The target was a cupin domain-containing protein from Pseudomonadota.

Target sequence: MSDPPDSKPLIATRKKMEAKTFQPPNLDWKVVDVRGTPMKEARVMNGEQGIYSAYYQLPKDTEIKPHKHVAWVQVMVVQGAMSVREGDAVALVRSGGCYFVPPGGQHYEKAIEDTLVLVTSPDP

Starting minibinder: MSKIEIVWADPGLRRKFRENLAPLRDYARERGNEEEYRLFVEMIAAVDAGDQARTEALYDEWQALP

Predicted complex (target, then binder):
């Protein structure tokens, strides 16, 4: 696949491309409230194939208060670093890393630097 | 729009939400978490009764547990 840094396609347009591609600079970013914390969100999957997925921008020191979900959630750290706490356990997840929260798992998160994540779940 | 409002607007989402509650209820009982167990039992009943307001209150109570 091409990996161009801009939005210009490398492929001729005569054939419809079935794969969907997402590049964060080109997305529709909106400020949303996440459990009382404002951050930018760009939703890329909204139930298609049972998938809910969005990018989030978290400025350094953004905290997401303890919370839990009725379904699993997977978070990929695209850029930056997230501190993830579950009870007394703490993990630091940096760019290229990923974490998985099982259903009902209570967790707390903090962006240790300006951070971009991709969050995916079967639940909206 | 709250999570429960989103779920209630779509019968498919409501069904999936309901399906997710049962294993959470069972897990709470297995772990001896009586408060969560009771919340999920009541939440299942509220969803089955079509009671959106009751479901939302119970969901919020669950979210507030330590």

All structures and effects described here were predicted by computer, and none was measured.

## Variant 1: position 63

The first mutation was Q to E at position 63, in the binder's fourth helix, where Q63 hydrogen-bonded to the backbone of target K68. Scoring suggested much poorer binding, so the starting design remained the template.

E63 only grazed the target's R35 and K68, and the binder's W62 lost contact with target G104. Glutamine's amide can donate a hydrogen bond and glutamate's carboxylate cannot, which may explain the loss.

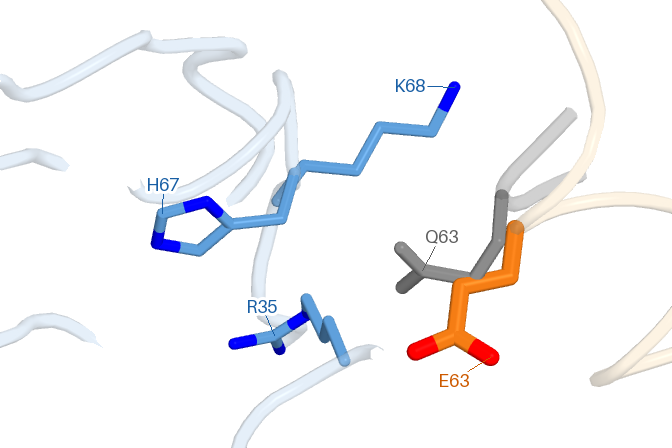
Q to E at position 63 near target R35, H67 and K68, with the old side chain in gray, the new one in orange and target residues in blue. Only one of the repeated predictions is pictured each time, with dashes for its possible hydrogen bonds; a bond that most other predictions lack is treated as absent in the text.

## Variant 2: position 34

Next came E to P at position 34, a third-helix site with no lasting target contact. Modeling suggested that the binder retained about the same affinity, and the template was unchanged.

P34 stayed off the interface too. Proline often disrupts helices, but this one sat near the start of its helix, where it is usually tolerated.

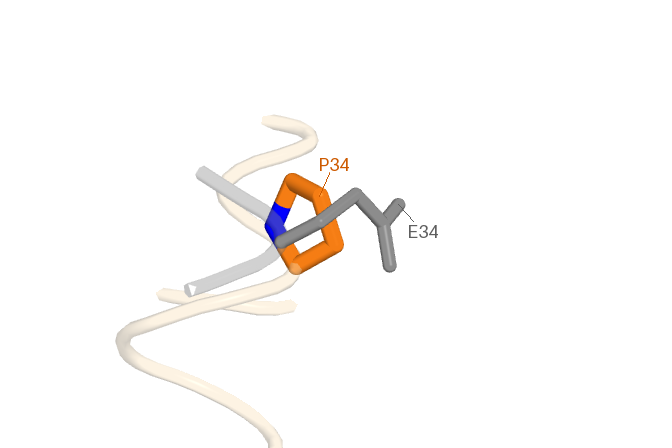
E to P at position 34, with no target residue close enough to draw.

## Variant 3: position 63

Q to N at position 63 shortened the side chain that bonded to the backbone of target K68. The prediction was reduced binding, and Q63 stayed.

N63 kept that hydrogen bond, and the binder's L65 gained a backbone bond to target Q106, so the contacts did not explain the decline. Asparagine's shorter reach or weaker preference for helices may have contributed.

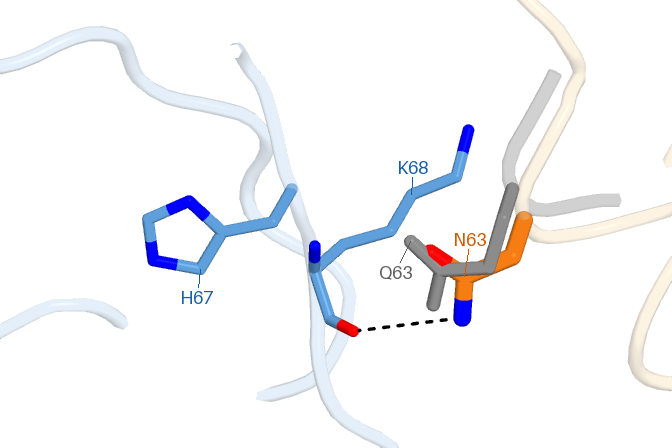
Q to N at position 63, beside target H67 and K68.

## Variant 4: position 13

L to I at position 13 altered a second-helix residue that rested against the target's Y52 and P124. With isoleucine introduced, predicted binding held steady, and the template kept its leucine.

I13 touched both of the same partners. This nonpolar patch apparently accepted either branching pattern in a side chain of that size.

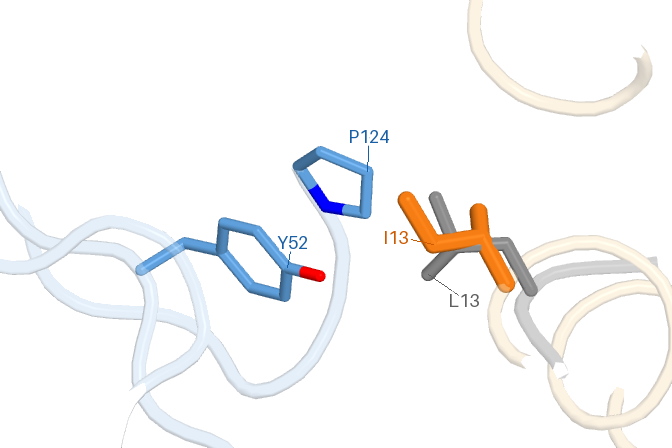
L to I at position 13, with target Y52 and P124.

## Variant 5: position 6

In the first helix, I to L at position 6 replaced a side chain lying against target P124. The mutated binder was expected to bind about as strongly, and the mutation was not adopted.

L6 also sat against P124. Either hydrophobic isomer seemed able to cover the proline ring.

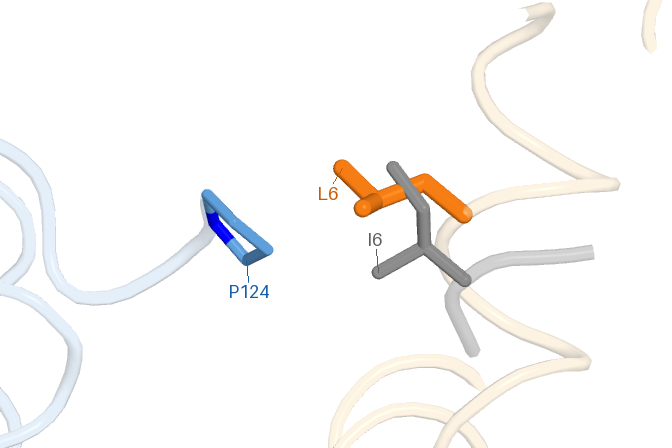
I to L at position 6, next to target P124.

## Variant 6: positions 20 and 24

This variant combined N to F at position 20 with L to F at position 24, both in the second helix. N20 touched target V70, and L24 touched V70 and P103. After these mutations, predicted affinity was far lower, and both were discarded.

The binder could no longer be placed reliably on the target. Two rings a helical turn apart may have crowded V70, but neither mutation was tested alone.

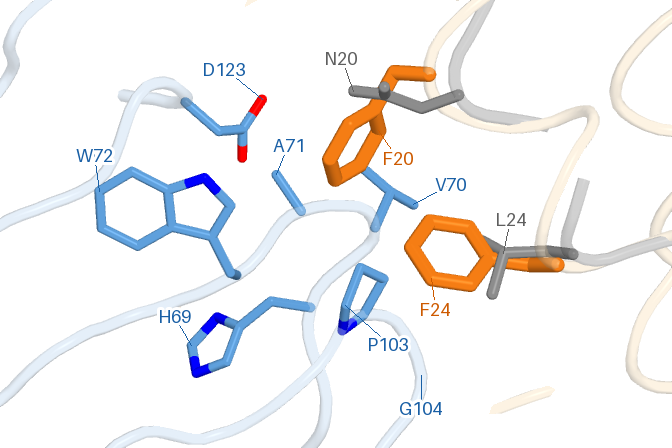
N to F at position 20 and L to F at position 24, laid onto the template's pose near target V70, A71, P103 and D123.

## Variant 7: position 22

A to V at position 22 enlarged a second-helix residue that had no consistent contact with the target. Scoring suggested better binding, and this variant became the template.

V22 made no regular target contact either, so the interface offered no explanation. Any benefit was presumably indirect, perhaps through the way the helix sat.

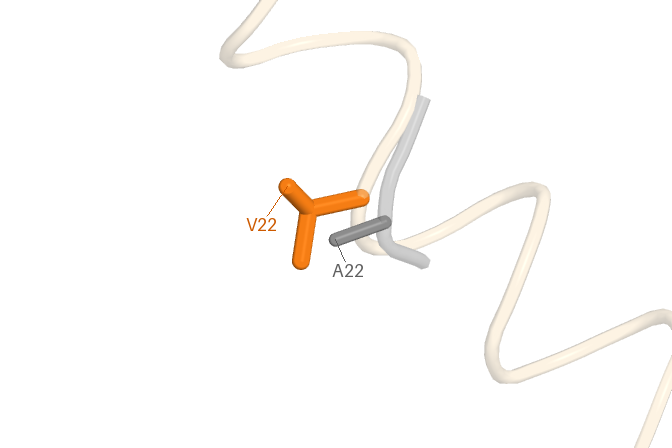
A to V at position 22, with no target residue near enough to show.

## Variant 8: positions 62 and 65

Near the binder's C-terminus, W to R at position 62 was paired with L to T at position 65. W62 nestled against the target's K68, H69, V70 and G104, and both binder residues made backbone hydrogen bonds to K68. Modeling suggested a large loss of affinity, so the template stood.

No trustworthy bound arrangement emerged. Trading tryptophan's broad ring for a flexible, charged chain was a plausible cause, although its effect could not be separated from that of T65.

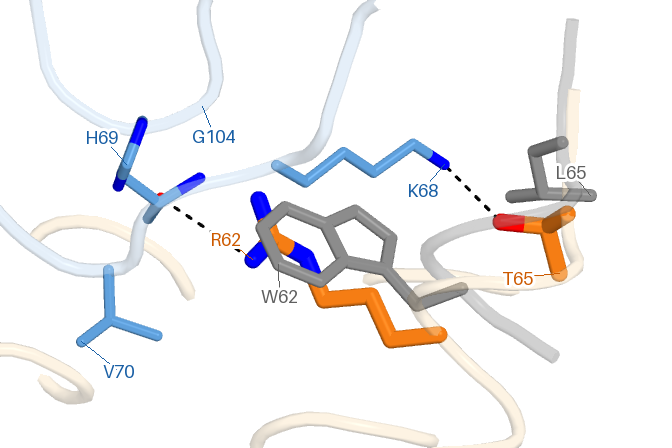
W to R at position 62 and L to T at position 65, with target K68, H69, V70 and G104.

## Variant 9: positions 13 and 24

Here L to I at position 13 accompanied L to K at position 24. L13 lay against target Y52 and P124, and L24 against V70 and P103. The predicted result was sharply reduced binding, and the pair was dropped.

The binder's placement became uncertain. Since I13 alone had been neutral on the earlier template, K24 was the likelier cause, bringing a charge to a nonpolar patch.

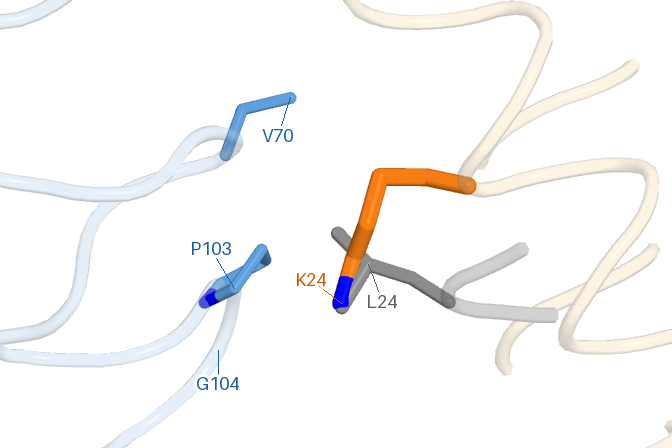
L to K at position 24, near target V70, P103 and G104.

## Variant 10: positions 3 and 24

K to E at position 3 came with L to R at position 24. In the first helix, K3 formed a salt bridge with target D123, touched P124 and hydrogen-bonded to its backbone, while L24 covered target V70 and P103. With both introduced, the model pointed to much looser binding, and neither was kept.

Again, no reliable complex was predicted. E3 could have repelled the acidic D123, and R24 could have spoiled a hydrophobic contact. Either or both might have been responsible.

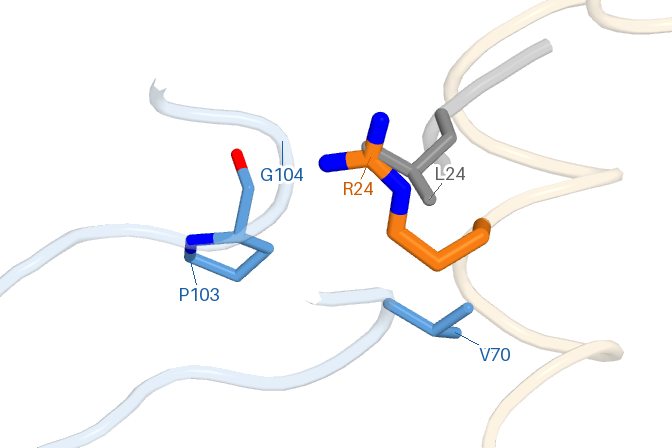
L to R at position 24, facing target V70, P103 and G104.

## Variant 11: position 21

L to V at position 21 trimmed a second-helix side chain that only brushed target V70. This binder was expected to bind about as strongly as the template, which kept L21.

V21 made similarly faint contact. A residue this marginal to the interface probably had little to lose by shrinking.

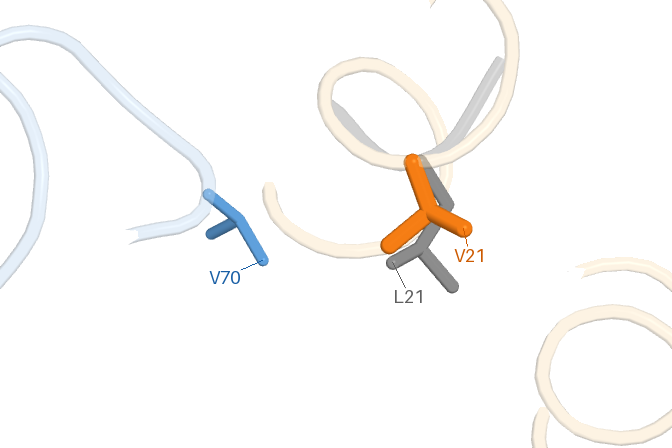
L to V at position 21, near target V70.

## Variant 12: position 63

Q to E at position 63 was tried on the template carrying V22, where Q63 still bonded to the backbone of target K68. After the mutation, computed affinity was far lower, and glutamine was retained.

As before, E63 merely skimmed target R35 and K68, and the binder's W62 parted from target G104. Nearby positive charges apparently did not make up for the missing hydrogen bond.

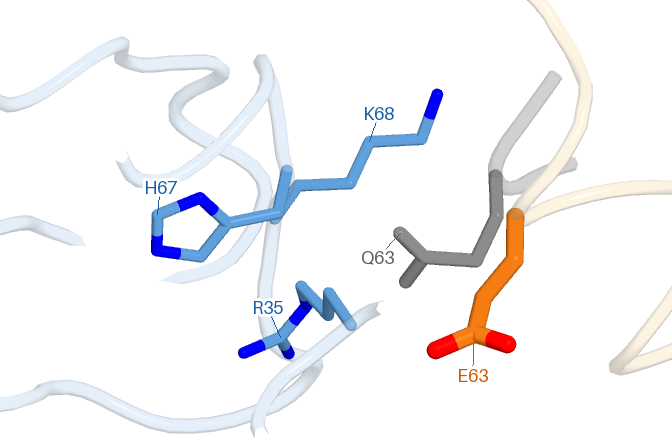
Q to E at position 63, with target R35, H67 and K68.

## Variant 13: position 6

I to Q at position 6 put a polar side chain where isoleucine met target P124. Scoring suggested much poorer binding, and the template was left as it was.

Q6 hardly reached P124. Given that leucine had been tolerated, this site seemed to need a hydrophobic partner for the proline ring.

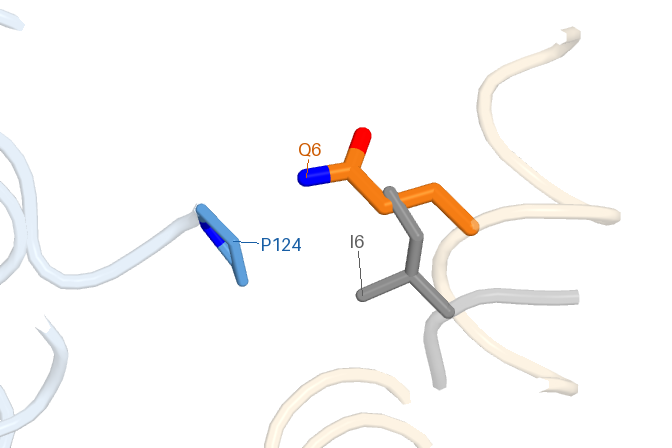
Q in place of I at position 6, beside target P124.

## Variant 14: position 13

L to F at position 13 enlarged the residue lying against target Y52 and P124. Modeling suggested that the binder lost a great deal of affinity, so L13 remained.

F13 still touched both partners, and the binder's L21 settled against target V70, but its I6 came away from P124. The larger ring may have shifted the binder at a site better suited to leucine or isoleucine.

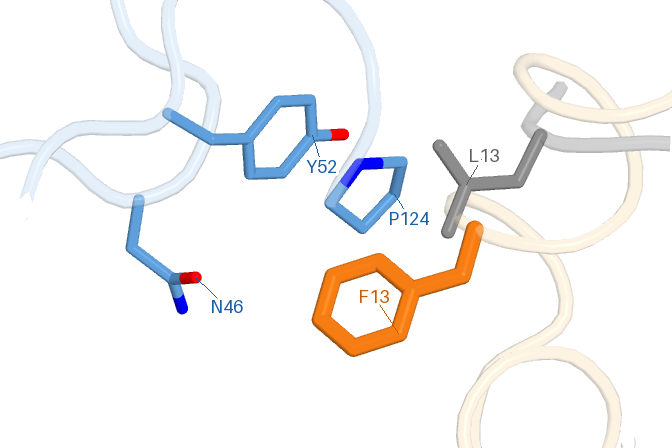
L to F at position 13, among target N46, Y52 and P124.

## Variant 15: positions 36 and 66

This variant joined E to K at position 36, in the third helix, with P to R at position 66, the binder's last residue. Both original residues lightly touched target K68, and P66 also grazed Q106. The prediction was greatly reduced binding, and the pair was set aside.

The model found no dependable way to seat the binder. Added positive charge may have repelled K68, though the two mutations could not be judged separately.

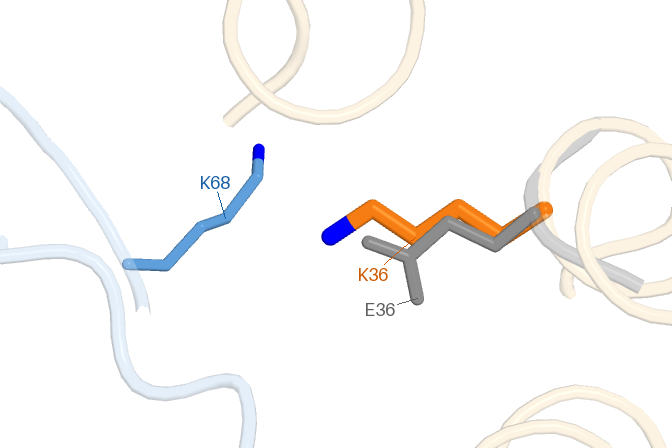
E to K at position 36, laid onto the template's pose near target K68.

## Variant 16: position 20

N to Y at position 20 replaced a small polar residue that touched target V70. With tyrosine introduced, predicted binding was tighter, and the variant became the template, carrying V22 and Y20.

Y20 kept the V70 contact and extended to the target's A71 and D123. Its ring probably covered surface that asparagine could not reach. This also hinted that the loss in variant 6 owed more to F24, or to the pairing, than to an aromatic ring at position 20.

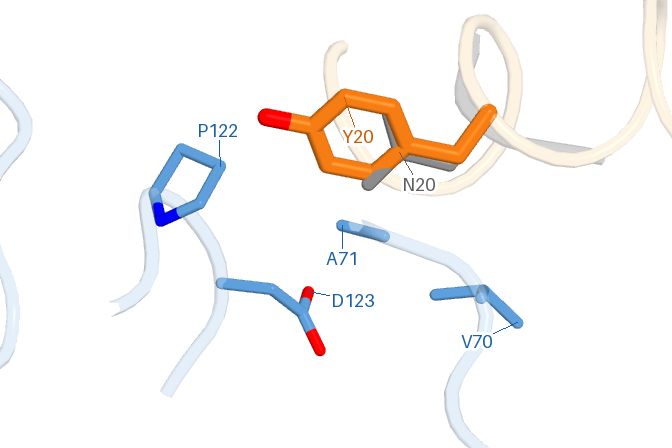
N to Y at position 20, with target V70, A71, P122 and D123.

## Variant 17: position 3

K to D at position 3 reversed the charge of the residue that formed a salt bridge with target D123 and bonded to the backbone of P124. The mutated binder was expected to bind much less strongly, and the template kept K3.

D3 lost both interactions and paired with target R35 instead. The binder's Y20 gained contact with target P122, and its L65 gained a backbone bond to target Q106. These gains apparently could not offset losing the hold on D123, whose negative charge would disfavor another acid.

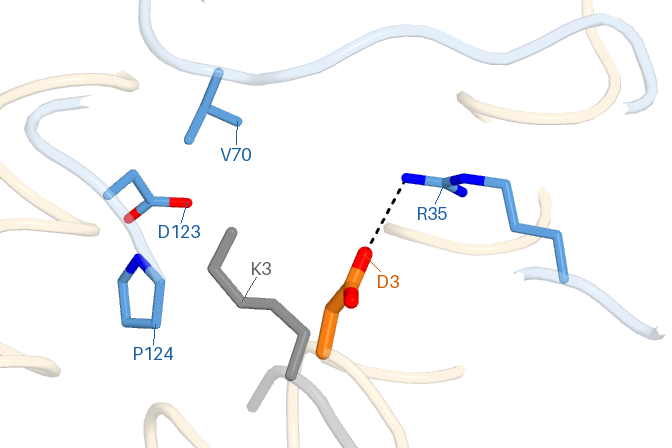
K to D at position 3, with target R35, V70, D123 and P124.

## Variant 18: positions 3 and 56

K to Y at position 3 was combined with E to Q at position 56. K3 engaged target D123 and the backbone of P124, whereas E56, in the fourth helix, had no persistent target contact. After these mutations, predicted affinity was higher, and both were carried forward.

Y3 lay against D123 and hydrogen-bonded to it, while Q56 stayed off the interface. Tyrosine's ring and hydroxyl may have substituted well for the salt bridge, but neither mutation was isolated, so the credit belonged to the pair.

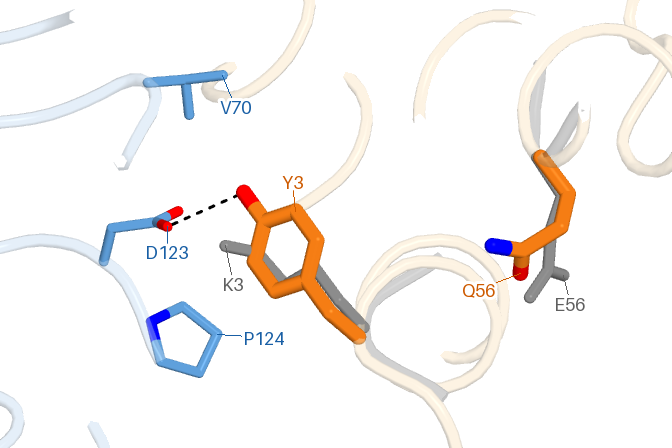
K to Y at position 3 and E to Q at position 56, with target V70, D123 and P124.

## The final design

The best design overall was variant 18, which differed from the start by Y3, Y20, V22 and Q56. It was predicted to bind far better than the starting design, with a confidently modeled interface.

Final sequence: MSYIEIVWADPGLRRKFREYLVPLRDYARERGNEEEYRLFVEMIAAVDAGDQARTQALYDEWQALP

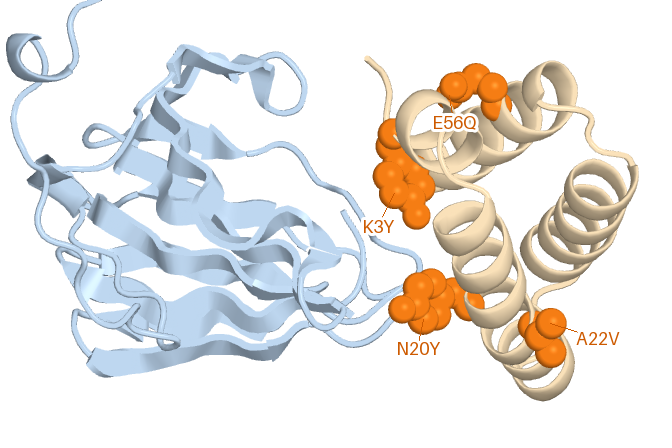
The final complex, with the target in pale blue, the binder in pale orange and side chains that differ from the start as orange spheres.

## What the target wants

Around the target's D123 and P124, the predictions favored a hydrogen-bond donor at binder position 3, either lysine or the tyrosine that arrived with Q56. They also favored leucine or isoleucine at positions 6 and 13, the latter also meeting target Y52. An acid at 3, glutamine at 6 and phenylalanine at 13 looked best avoided.

Around target V70, the favored binder surface was largely hydrophobic: F17, which was never varied, Y20 reaching to A71 and D123, and L24 reaching to P103. Every variant with a charged or aromatic residue at 24 fared badly, though each carried a second mutation.

At the target loop containing K68, the predictions favored keeping the binder's W62 for broad contact, Q63 for its hydrogen bond and L65, which bonded through its backbone. Glutamate and asparagine were both poorer at 63, and adding positive charge at 36 and 66 together was disfavored. Away from the interface, valine was preferred to alanine at 22, for reasons the contacts did not reveal.